# Side-chain edits in a minibinder against a Streptomyces zinc ribbon protein

The target was a zinc ribbon domain-containing protein from Streptomyces.

Target sequence: MLTCPACHKALPGLPAHCYACHADLTPLRHLRALADHHFNQAVRAARARHWATASEHLARTLLLNPTDTEAQTLLTKVRHHQHLADRTPRQRRGRERGRGRGLSRRMRSRS

Starting minibinder sequence: NEEDKELAEEILQAAKSLLSFASKTKKFPSGMSEKDFVSFIAEIKAARKSGKFNIKEFKKKFSSLILGFSSVINSPENRKERLKKL

Backbone model:
């Protein structure tokens, strides 16, 4: 359930105007739409196995909506796939520099 | 540095939207004023001119701004691709 940030009345959704205090909620609707847009793009990128692109979109989703647990869960899955791509069957050799570029780049997926 | 520029532009647009709401309703997050929003927006605009984006700082400051509105924005009802598949 949403509450109006100006008057704290319960809202049945996010209308353009609060029914109680008449606050223009359009700017907040725009920000929510932007967060949802990035989440949808992250899903599309993940389906295409573009893990870096997906994590970049999720970083923007979480910037706009820090408490979005679905986005947090998806980011964990995306990072897991990035981690699996870094773990070759020959992990025992250890010093394969070709894929090391991503090992310390958690900031990119969170930033 | 193109990623940092794109993210800074998105933060700028979002901060302008929050300022527009806060100014019209006189509802500012606790401990923040209109001057804080205006100063933050000016800081990003200055970074645009200089080409130096302190993106970690921008994210941190923006998080403080957006959390005051999280109850409204944390409502993902419009997501069309809300699939858990990877």
């Amino acid at each position: 359930m949403l509450t109006c940030p100006a008057c704290h009345k319960a809202l049945p959704g996010l209308p353009a105007h609060c029914y109680a205090c008449h606050a223009d909620l359009t700017p907040l609707r725009h920000l929510r739409a932007l967060a949802d847009h990035h989440f949808n793009q992250a899903v599309r990128a993940a389906r295409a196995r573009h893990w870096a692109t997906a994590s970049e979109h999720l970083a923007r989703t979480l910037l706009l909506n820090p408490t979005d647990t679905e986005a947090q869960t998806l980011l964990t899955k995306v990072r897991h796939h990035q981690h699996l791509a870094d773990r070759t069957p020959r992990q025992r050799r250890g010093r394969e520099r070709g894929r090391g570029r991503g090992l310390s780049r958690r900031m990119r997926s969170r930033s | 540095n193109e990623e940092d520029k794109e993210l800074a532009e998105e933060i700028l647009q979002a901060a302008k939207s929050l300022l527009s709401f806060a100014s019209k309703t006189k509802k500012f997050p606790s401990g923040m004023s209109e001057k804080d929003f205006v100063s933050f927006i000016a800081e990003i605009k200055a970074a645009r001119k200089s080409g130096k984006f302190n993106i970690k700082e921008f994210k941190k400051k923006f998080s403080s701004l957006i959390l005051g509105f999280s109850s409204v924005i944390n409502s993902p009802e419009n997501r069309k691709e809300r699939l858990k598949k990877l």

Every structure and outcome described here was predicted by computation, and none was measured in an experiment.

## The binder's tail and the far end of helix 1

The first variant, L86Q, had a neutral predicted effect against the starting design, which remained the reference, the best design so far. The binder's terminal Leu86 had rested on target Trp51, whereas glutamine lay against target Arg47. One contact seemed to substitute for the other.

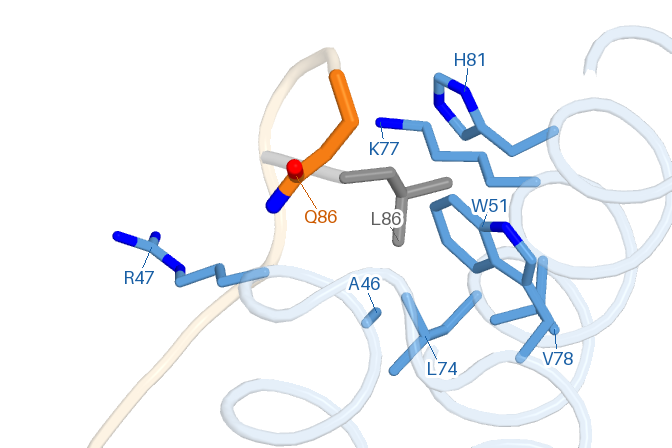
L86Q near target Arg47 and Trp51, with the old side chain gray, the new one orange and target residues blue. Each close-up shows one of several predicted models, with close polar atoms joined by dashes; the discussion ignores those that don't recur across predictions.

F21Y+K27E made the binder less likely to bind, by the model. In helix 1, Tyr21 kept the phenylalanine's contacts with target Pro5, Leu25, Pro27 and Leu28 but lost Asp24. In the following loop, Glu27 touched target Pro5 as well as Ala6. A hydroxyl in a mostly nonpolar site or the reversed charge could have been responsible, but neither edit was tried alone.

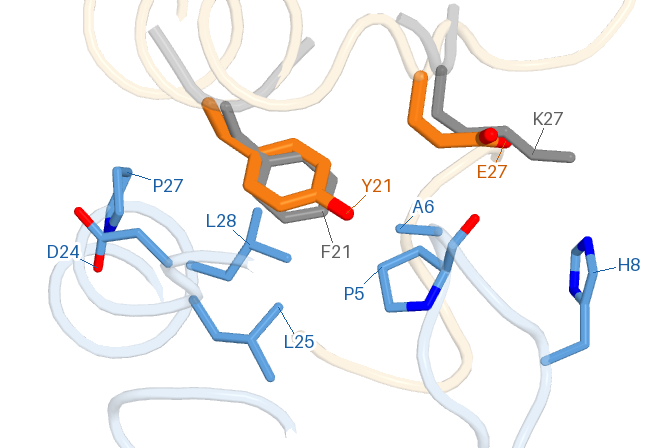
F21Y+K27E with target Pro5, Ala6, Asp24, Leu25, Pro27 and Leu28.

With S17I+K59A, the prediction hardly moved. Ser17 in helix 1 had only grazed target Pro27 and Leu31, and isoleucine packed against both. Position 59 in helix 3 brushed target Leu63 whether it was lysine or alanine. Elsewhere, binder Glu10 lost its hydrogen bond to target His38.

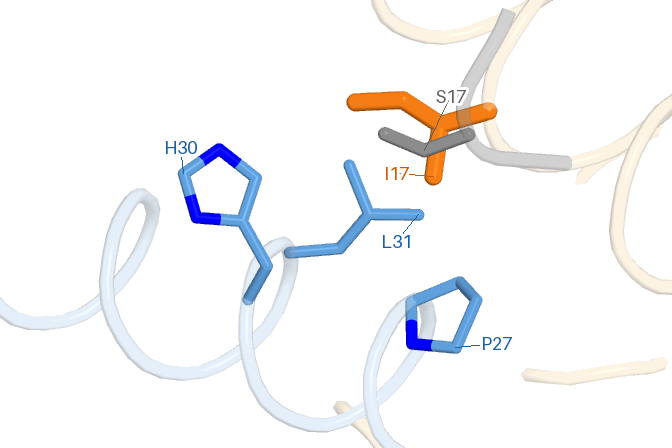
The S17I edit of this pair, beside target Pro27, His30 and Leu31.

S17I alone had a positive predicted effect and became the reference. Ile17 again covered target Pro27 and Leu31, and the Glu10 hydrogen bond again disappeared. A branched hydrocarbon probably suited this nonpolar surface better than a small hydroxyl group did. The comparison also implied that K59A had cancelled the benefit, although the contacts did not show how.

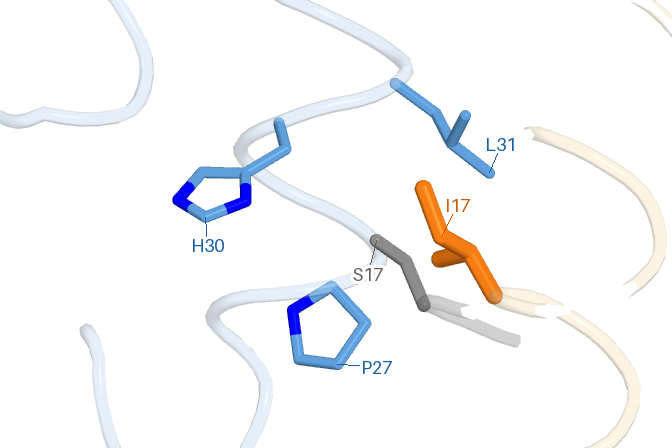
S17I with target Pro27, His30 and Leu31.

Back in the tail, K85R left the binder about as likely to bind, by the model. Lys85 had skimmed target Val43 and Glu70. Arginine settled against Glu70 but also approached the positive charge of target Lys77, so attraction and repulsion may have balanced.

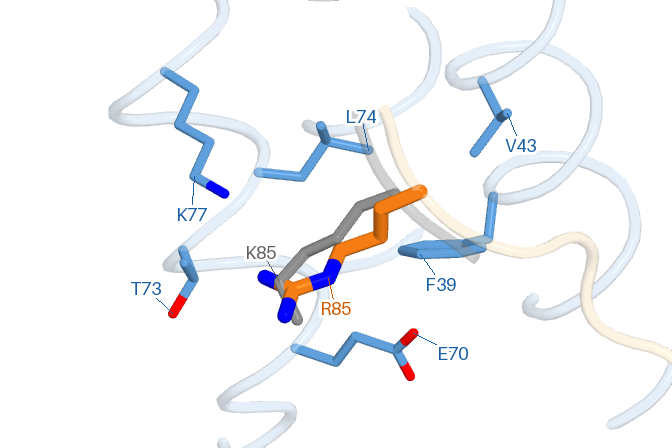
K85R among target Val43, Glu70 and Lys77.

Next door, K84Y made no appreciable predicted difference. A backbone hydrogen bond to target Arg47 gave way to tyrosine packing on target Glu70, while binder Ile73 came off target Arg32 and Asn65. The reference still carried only S17I.

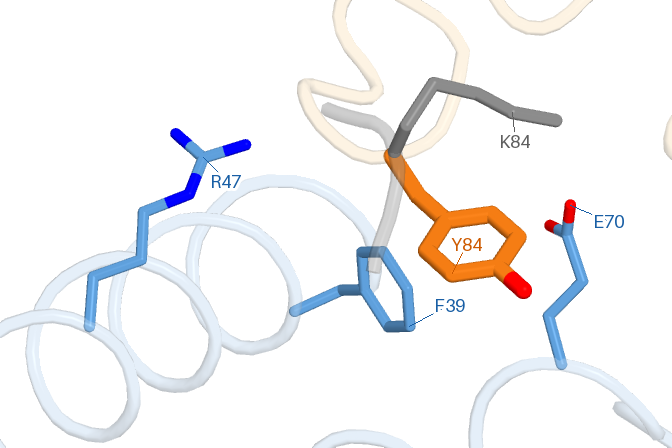
K84Y with target Phe39, Arg47 and Glu70.

## The nonpolar face of helices 1 and 3

The predicted effect of F62Y was strongly negative. Either ring at this helix 3 position lay on target Leu63, but with tyrosine, binder Ile66 left target Leu64, binder Leu67 left target Pro66, and binder Glu10 lost its salt bridge to target Arg60. Burying a hydroxyl without a partner is costly, and accommodating this one may have disturbed both helices.

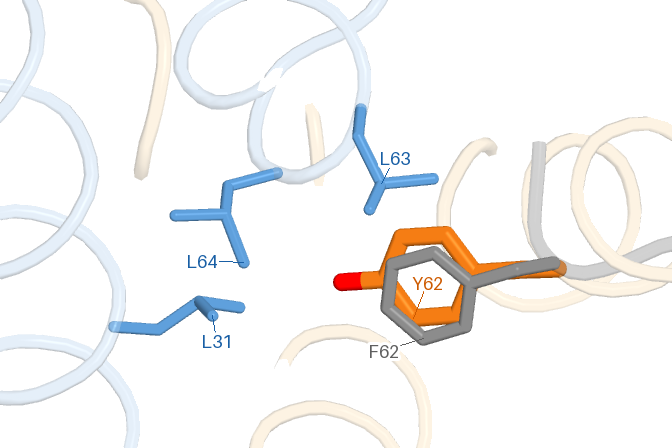
F62Y beside target Leu31, Leu63 and Leu64.

V72R, near the end of helix 3, was less likely to bind, by the model. Valine had nestled among target Pro5, Leu14 and Leu28, while arginine made only glancing contact with target Leu2. The long, charged side chain apparently could not use that hydrophobic pocket. Binder Asn74 also lost its hydrogen bond to target Thr67, and binder Arg82 its salt bridges to target Asp36 and Asp68.

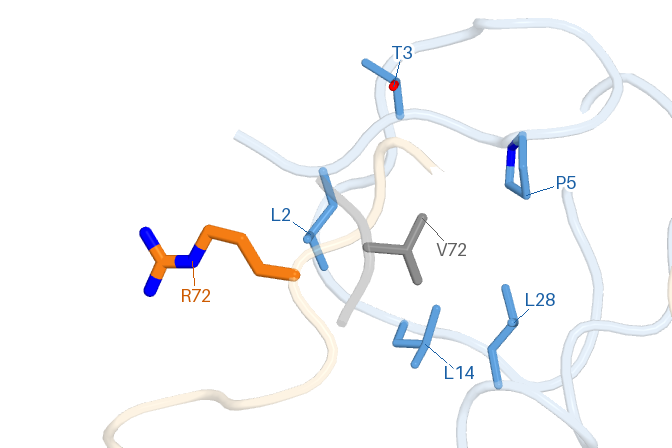
V72R with target Leu2, Pro5, Leu14 and Leu28.

F21L had a large negative predicted effect. Leucine still reached target Pro5 and Leu28 but not Asp24 or Leu25, and the binder shifted on the target. Its Arg82 parted from target Phe39 and Asp68. The broad phenyl ring seemed to help set the binder's position in a way that a smaller hydrophobic group could not.

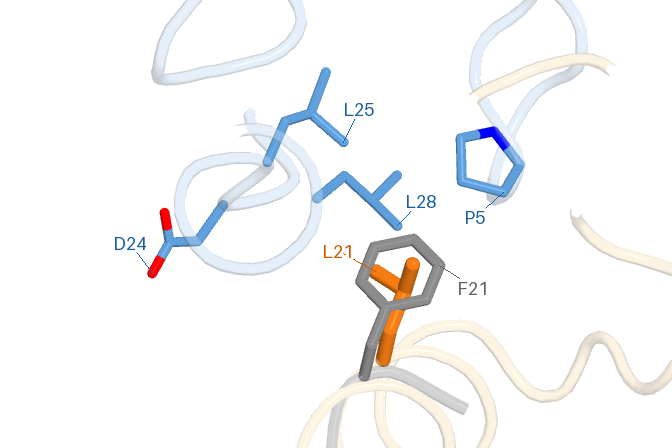
F21L against target Pro5, Asp24, Leu25 and Leu28.

One turn back along helix 1, L18W made binding far less likely, by the model. Leu18 had touched target Leu31, and tryptophan reached Leu28 as well. Yet binder Ile66, Leu67 and Asn74 lost contacts with target Leu64, Pro66 and Thr67, respectively. The bulky indole probably won its local contact at the expense of helix 3's fit.

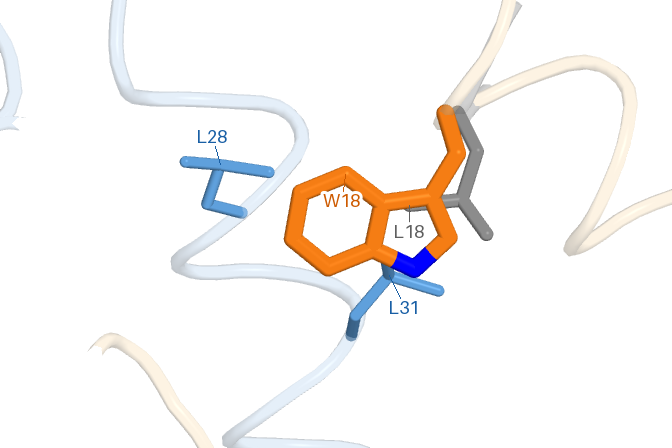
L18W beside target Leu28 and Leu31.

For V72M, the predicted effect was negative. Methionine retained valine's partners and extended to target Thr3 and Leu11, but binder Asn74 and Arg82 lost the same polar interactions as with V72R. Since a charged and a nonpolar replacement shared those losses, excess length was a plausible common cause.

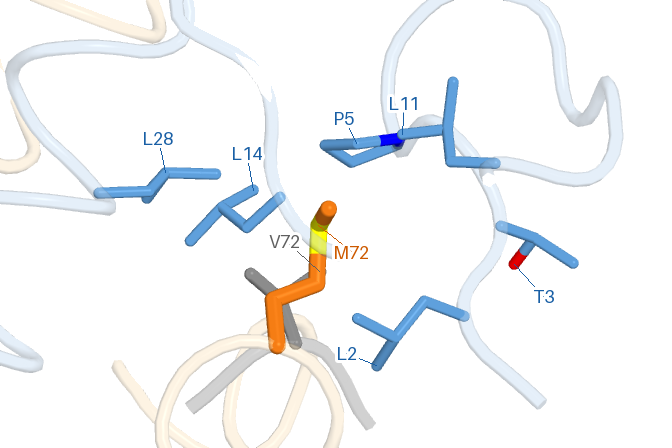
V72M among target Thr3, Pro5, Leu11, Leu14 and Leu28.

I66F lowered the modelled likelihood of binding. Ile66, in helix 3, had sat on target Leu64 and Pro66. Phenylalanine kept Pro66 but exchanged Leu64 for target Leu31, Asn65 and Thr67. Farther along the helix, binder Leu67, Val72 and Ile73 each gave up some packing, which suggested that the ring displaced its neighbours.

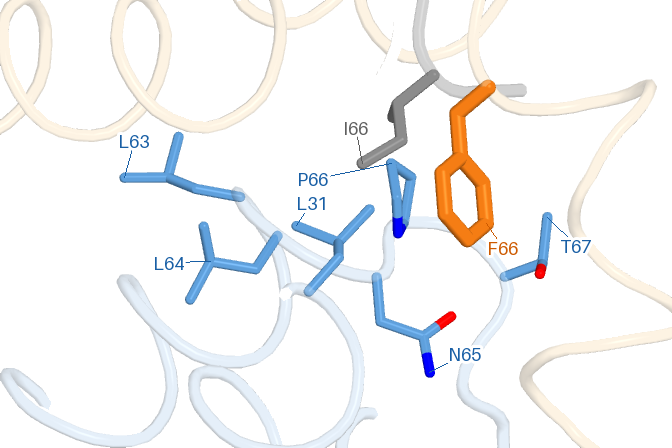
I66F with target Leu31, Leu64, Asn65, Pro66 and Thr67.

A14M, in helix 1, was more likely to bind, by the model, and joined S17I in the reference. Alanine had scarcely reached target Leu31 and Leu64, whereas methionine packed among target Leu31, Leu34, Leu63 and Leu64. Binder Ile17, Lys59 and Phe62 gained packing too, although Ile73, Asn74 and Arg82 lost some interactions. The flexible, nonpolar chain appeared to fill a space that alanine had left empty, unlike the enlargements at positions that were already well packed.

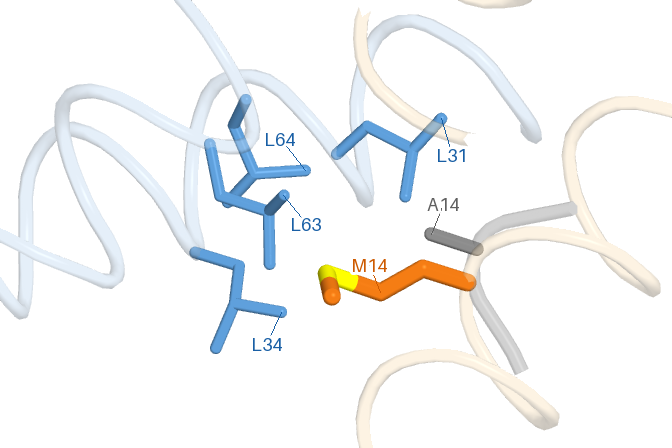
A14M among target Leu31, Leu34, Leu63 and Leu64.

The helix 3 pair F69W+N74A had a negative predicted effect. Phe69 had lain against target Pro5 and Leu28, but tryptophan merely brushed Pro5. Ala74 still touched target Asn65, though it lacked asparagine's capacity for side-chain hydrogen bonds. The lost aromatic packing was the more visible change, but the two edits were not separated.

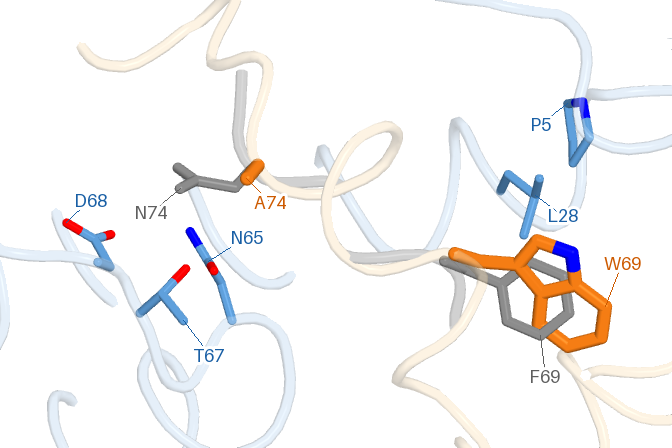
F69W+N74A with target Pro5, Leu28, Asn65 and Thr67.

S71Y was essentially neutral in the prediction and was not kept. Ser71, in helix 3, had been at the edge of target Leu2, and tyrosine formed a hydrogen bond to the backbone of target Thr3. Such a bond may gain little if it simply replaces one to water.

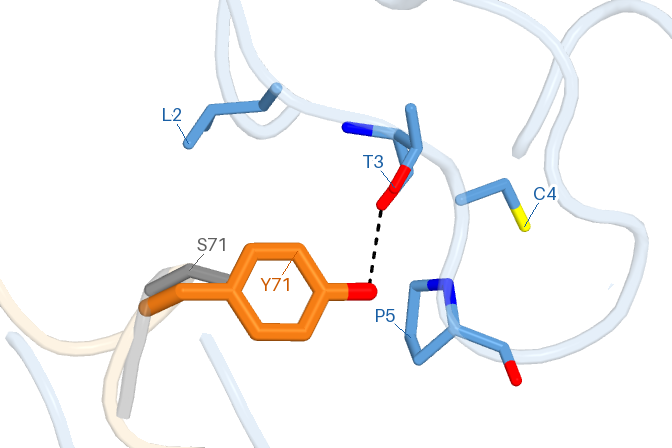
S71Y alongside target Leu2, Thr3, Cys4 and Pro5.

By the model, F21V+I66Y was far less likely to bind. Val21 held on to target Pro27 and Leu28 but surrendered Pro5, Asp24 and Leu25. Tyr66 preserved the packing on target Leu64 and Pro66 and added a hydrogen bond to the Leu64 backbone. Shrinking residue 21 and putting a ring at 66 had each been unfavorable earlier, so both may have contributed.

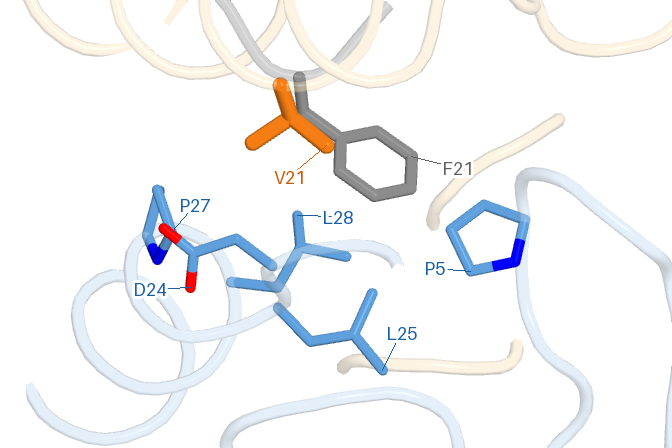
F21V with target Pro5, Asp24, Leu25, Pro27 and Leu28.

## Around target Arg60, Leu63 and Pro66

E10G+K59R had a strongly negative predicted effect. Glu10 in helix 1 had packed against target Arg60 and formed a salt bridge with it, while glycine made no lasting contact. Arg59 only grazed target Leu63, on which lysine had rested. The missing charge pair, glycine's tendency to destabilize helices and the looser contact at 59 were all possible causes.

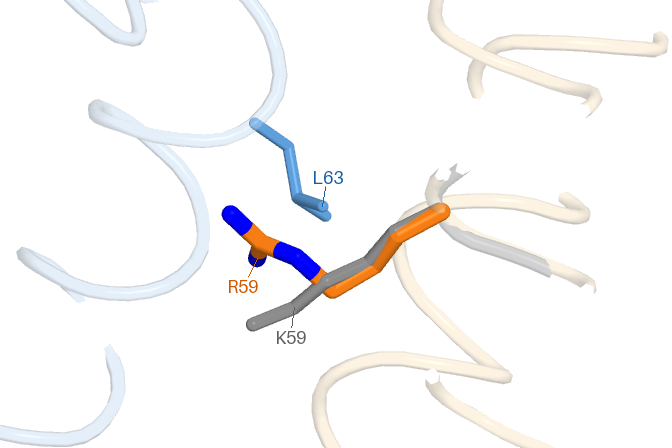
K59R beside target Leu63, with the old binder laid onto the new pose.

The predicted effect of K59M+S63K was positive, and both helix 3 edits entered the reference. Met59 kept the contact with target Leu63 without bringing a charge to it. Binder Lys63 lay along target Leu63 and Pro66, which serine had hardly reached, presumably using the hydrocarbon part of its side chain. Farther away, binder Asn74 hydrogen-bonded to target Thr67 again, and binder Asn78 met target Arg32. Neither edit could be credited on its own.

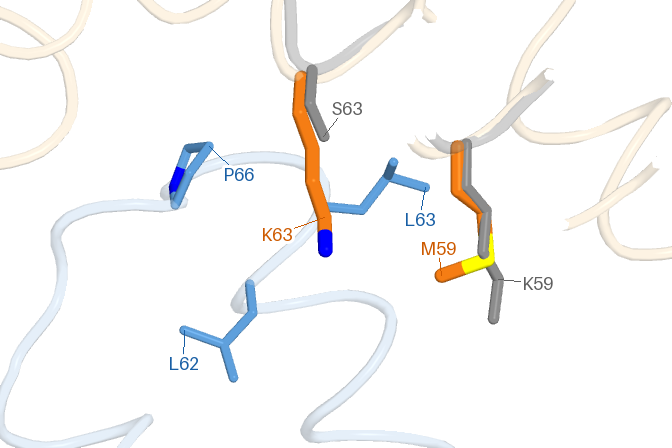
K59M+S63K with target Leu62, Leu63 and Pro66.

## The tail beside target Asn40 and Val43

L83K made the binder less likely to bind, by the model. Leu83 had packed on target Asn40, Val43 and Arg44, with a backbone hydrogen bond to Asn40, but lysine found no stable partner. A positive charge was probably a poor match for a surface made partly of valine and arginine.

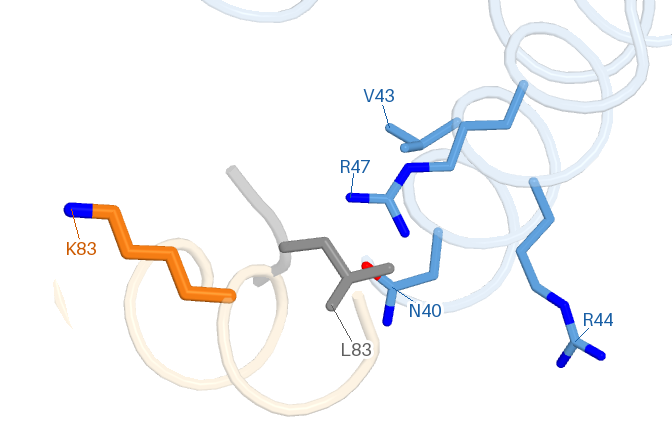
L83K near target Asn40, Val43, Arg44 and Arg47.

## The interface as a whole

The best design overall carried A14M+S17I+K59M+S63K. By the model, it was far more likely to bind than the starting design, and its interface was predicted with confidence.

Final sequence: NEEDKELAEEILQMAKILLSFASKTKKFPSGMSEKDFVSFIAEIKAARKSGKFNIKEFMKKFKSLILGFSSVINSPENRKERLKKL

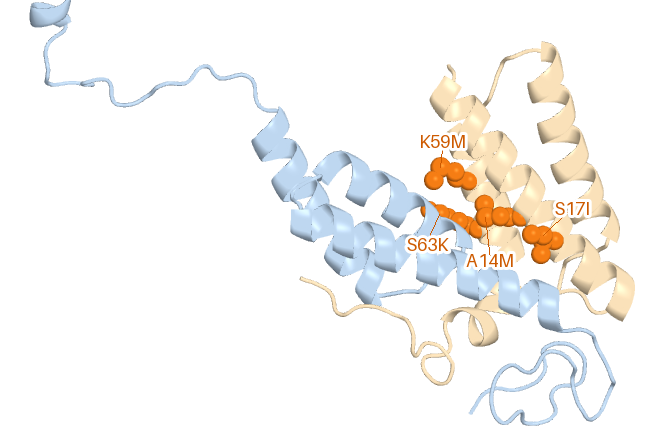
The whole final complex, with the target pale blue, the binder pale orange and side chains that differ from the start as orange spheres.

The predictions favored a closely fitted nonpolar face over the target's leucines and prolines. On binder helix 1, that meant a flexible methionine at 14 among target Leu31, Leu34, Leu63 and Leu64, a branched isoleucine at 17, leucine at 18 and a plain phenyl ring at 21. On helix 3, it meant phenylalanine at 62 and 69 and compact, branched side chains at 66 and 72. Binder Met59 and Lys63, favored as a pair, laid long chains over target Leu63 and Pro66.

Around that face, the favored design retained salt bridges from binder Glu10 to target Arg60 and from binder Arg82 to target Asp36, Asp68 and Glu70, along with the hydrogen bonds of binder Asn74. In the tail, leucine was preferred to lysine at 83, while the edits tried at 84 to 86 mattered little.

The predictions argued against extra bulk at binder positions 18, 66 and 72, a smaller side chain at 21, a hydroxyl on Phe62, and a positive charge at 72 or 83. The clearest predicted gains came where a small residue fell just short of a hydrophobic patch and a larger nonpolar one could close the gap.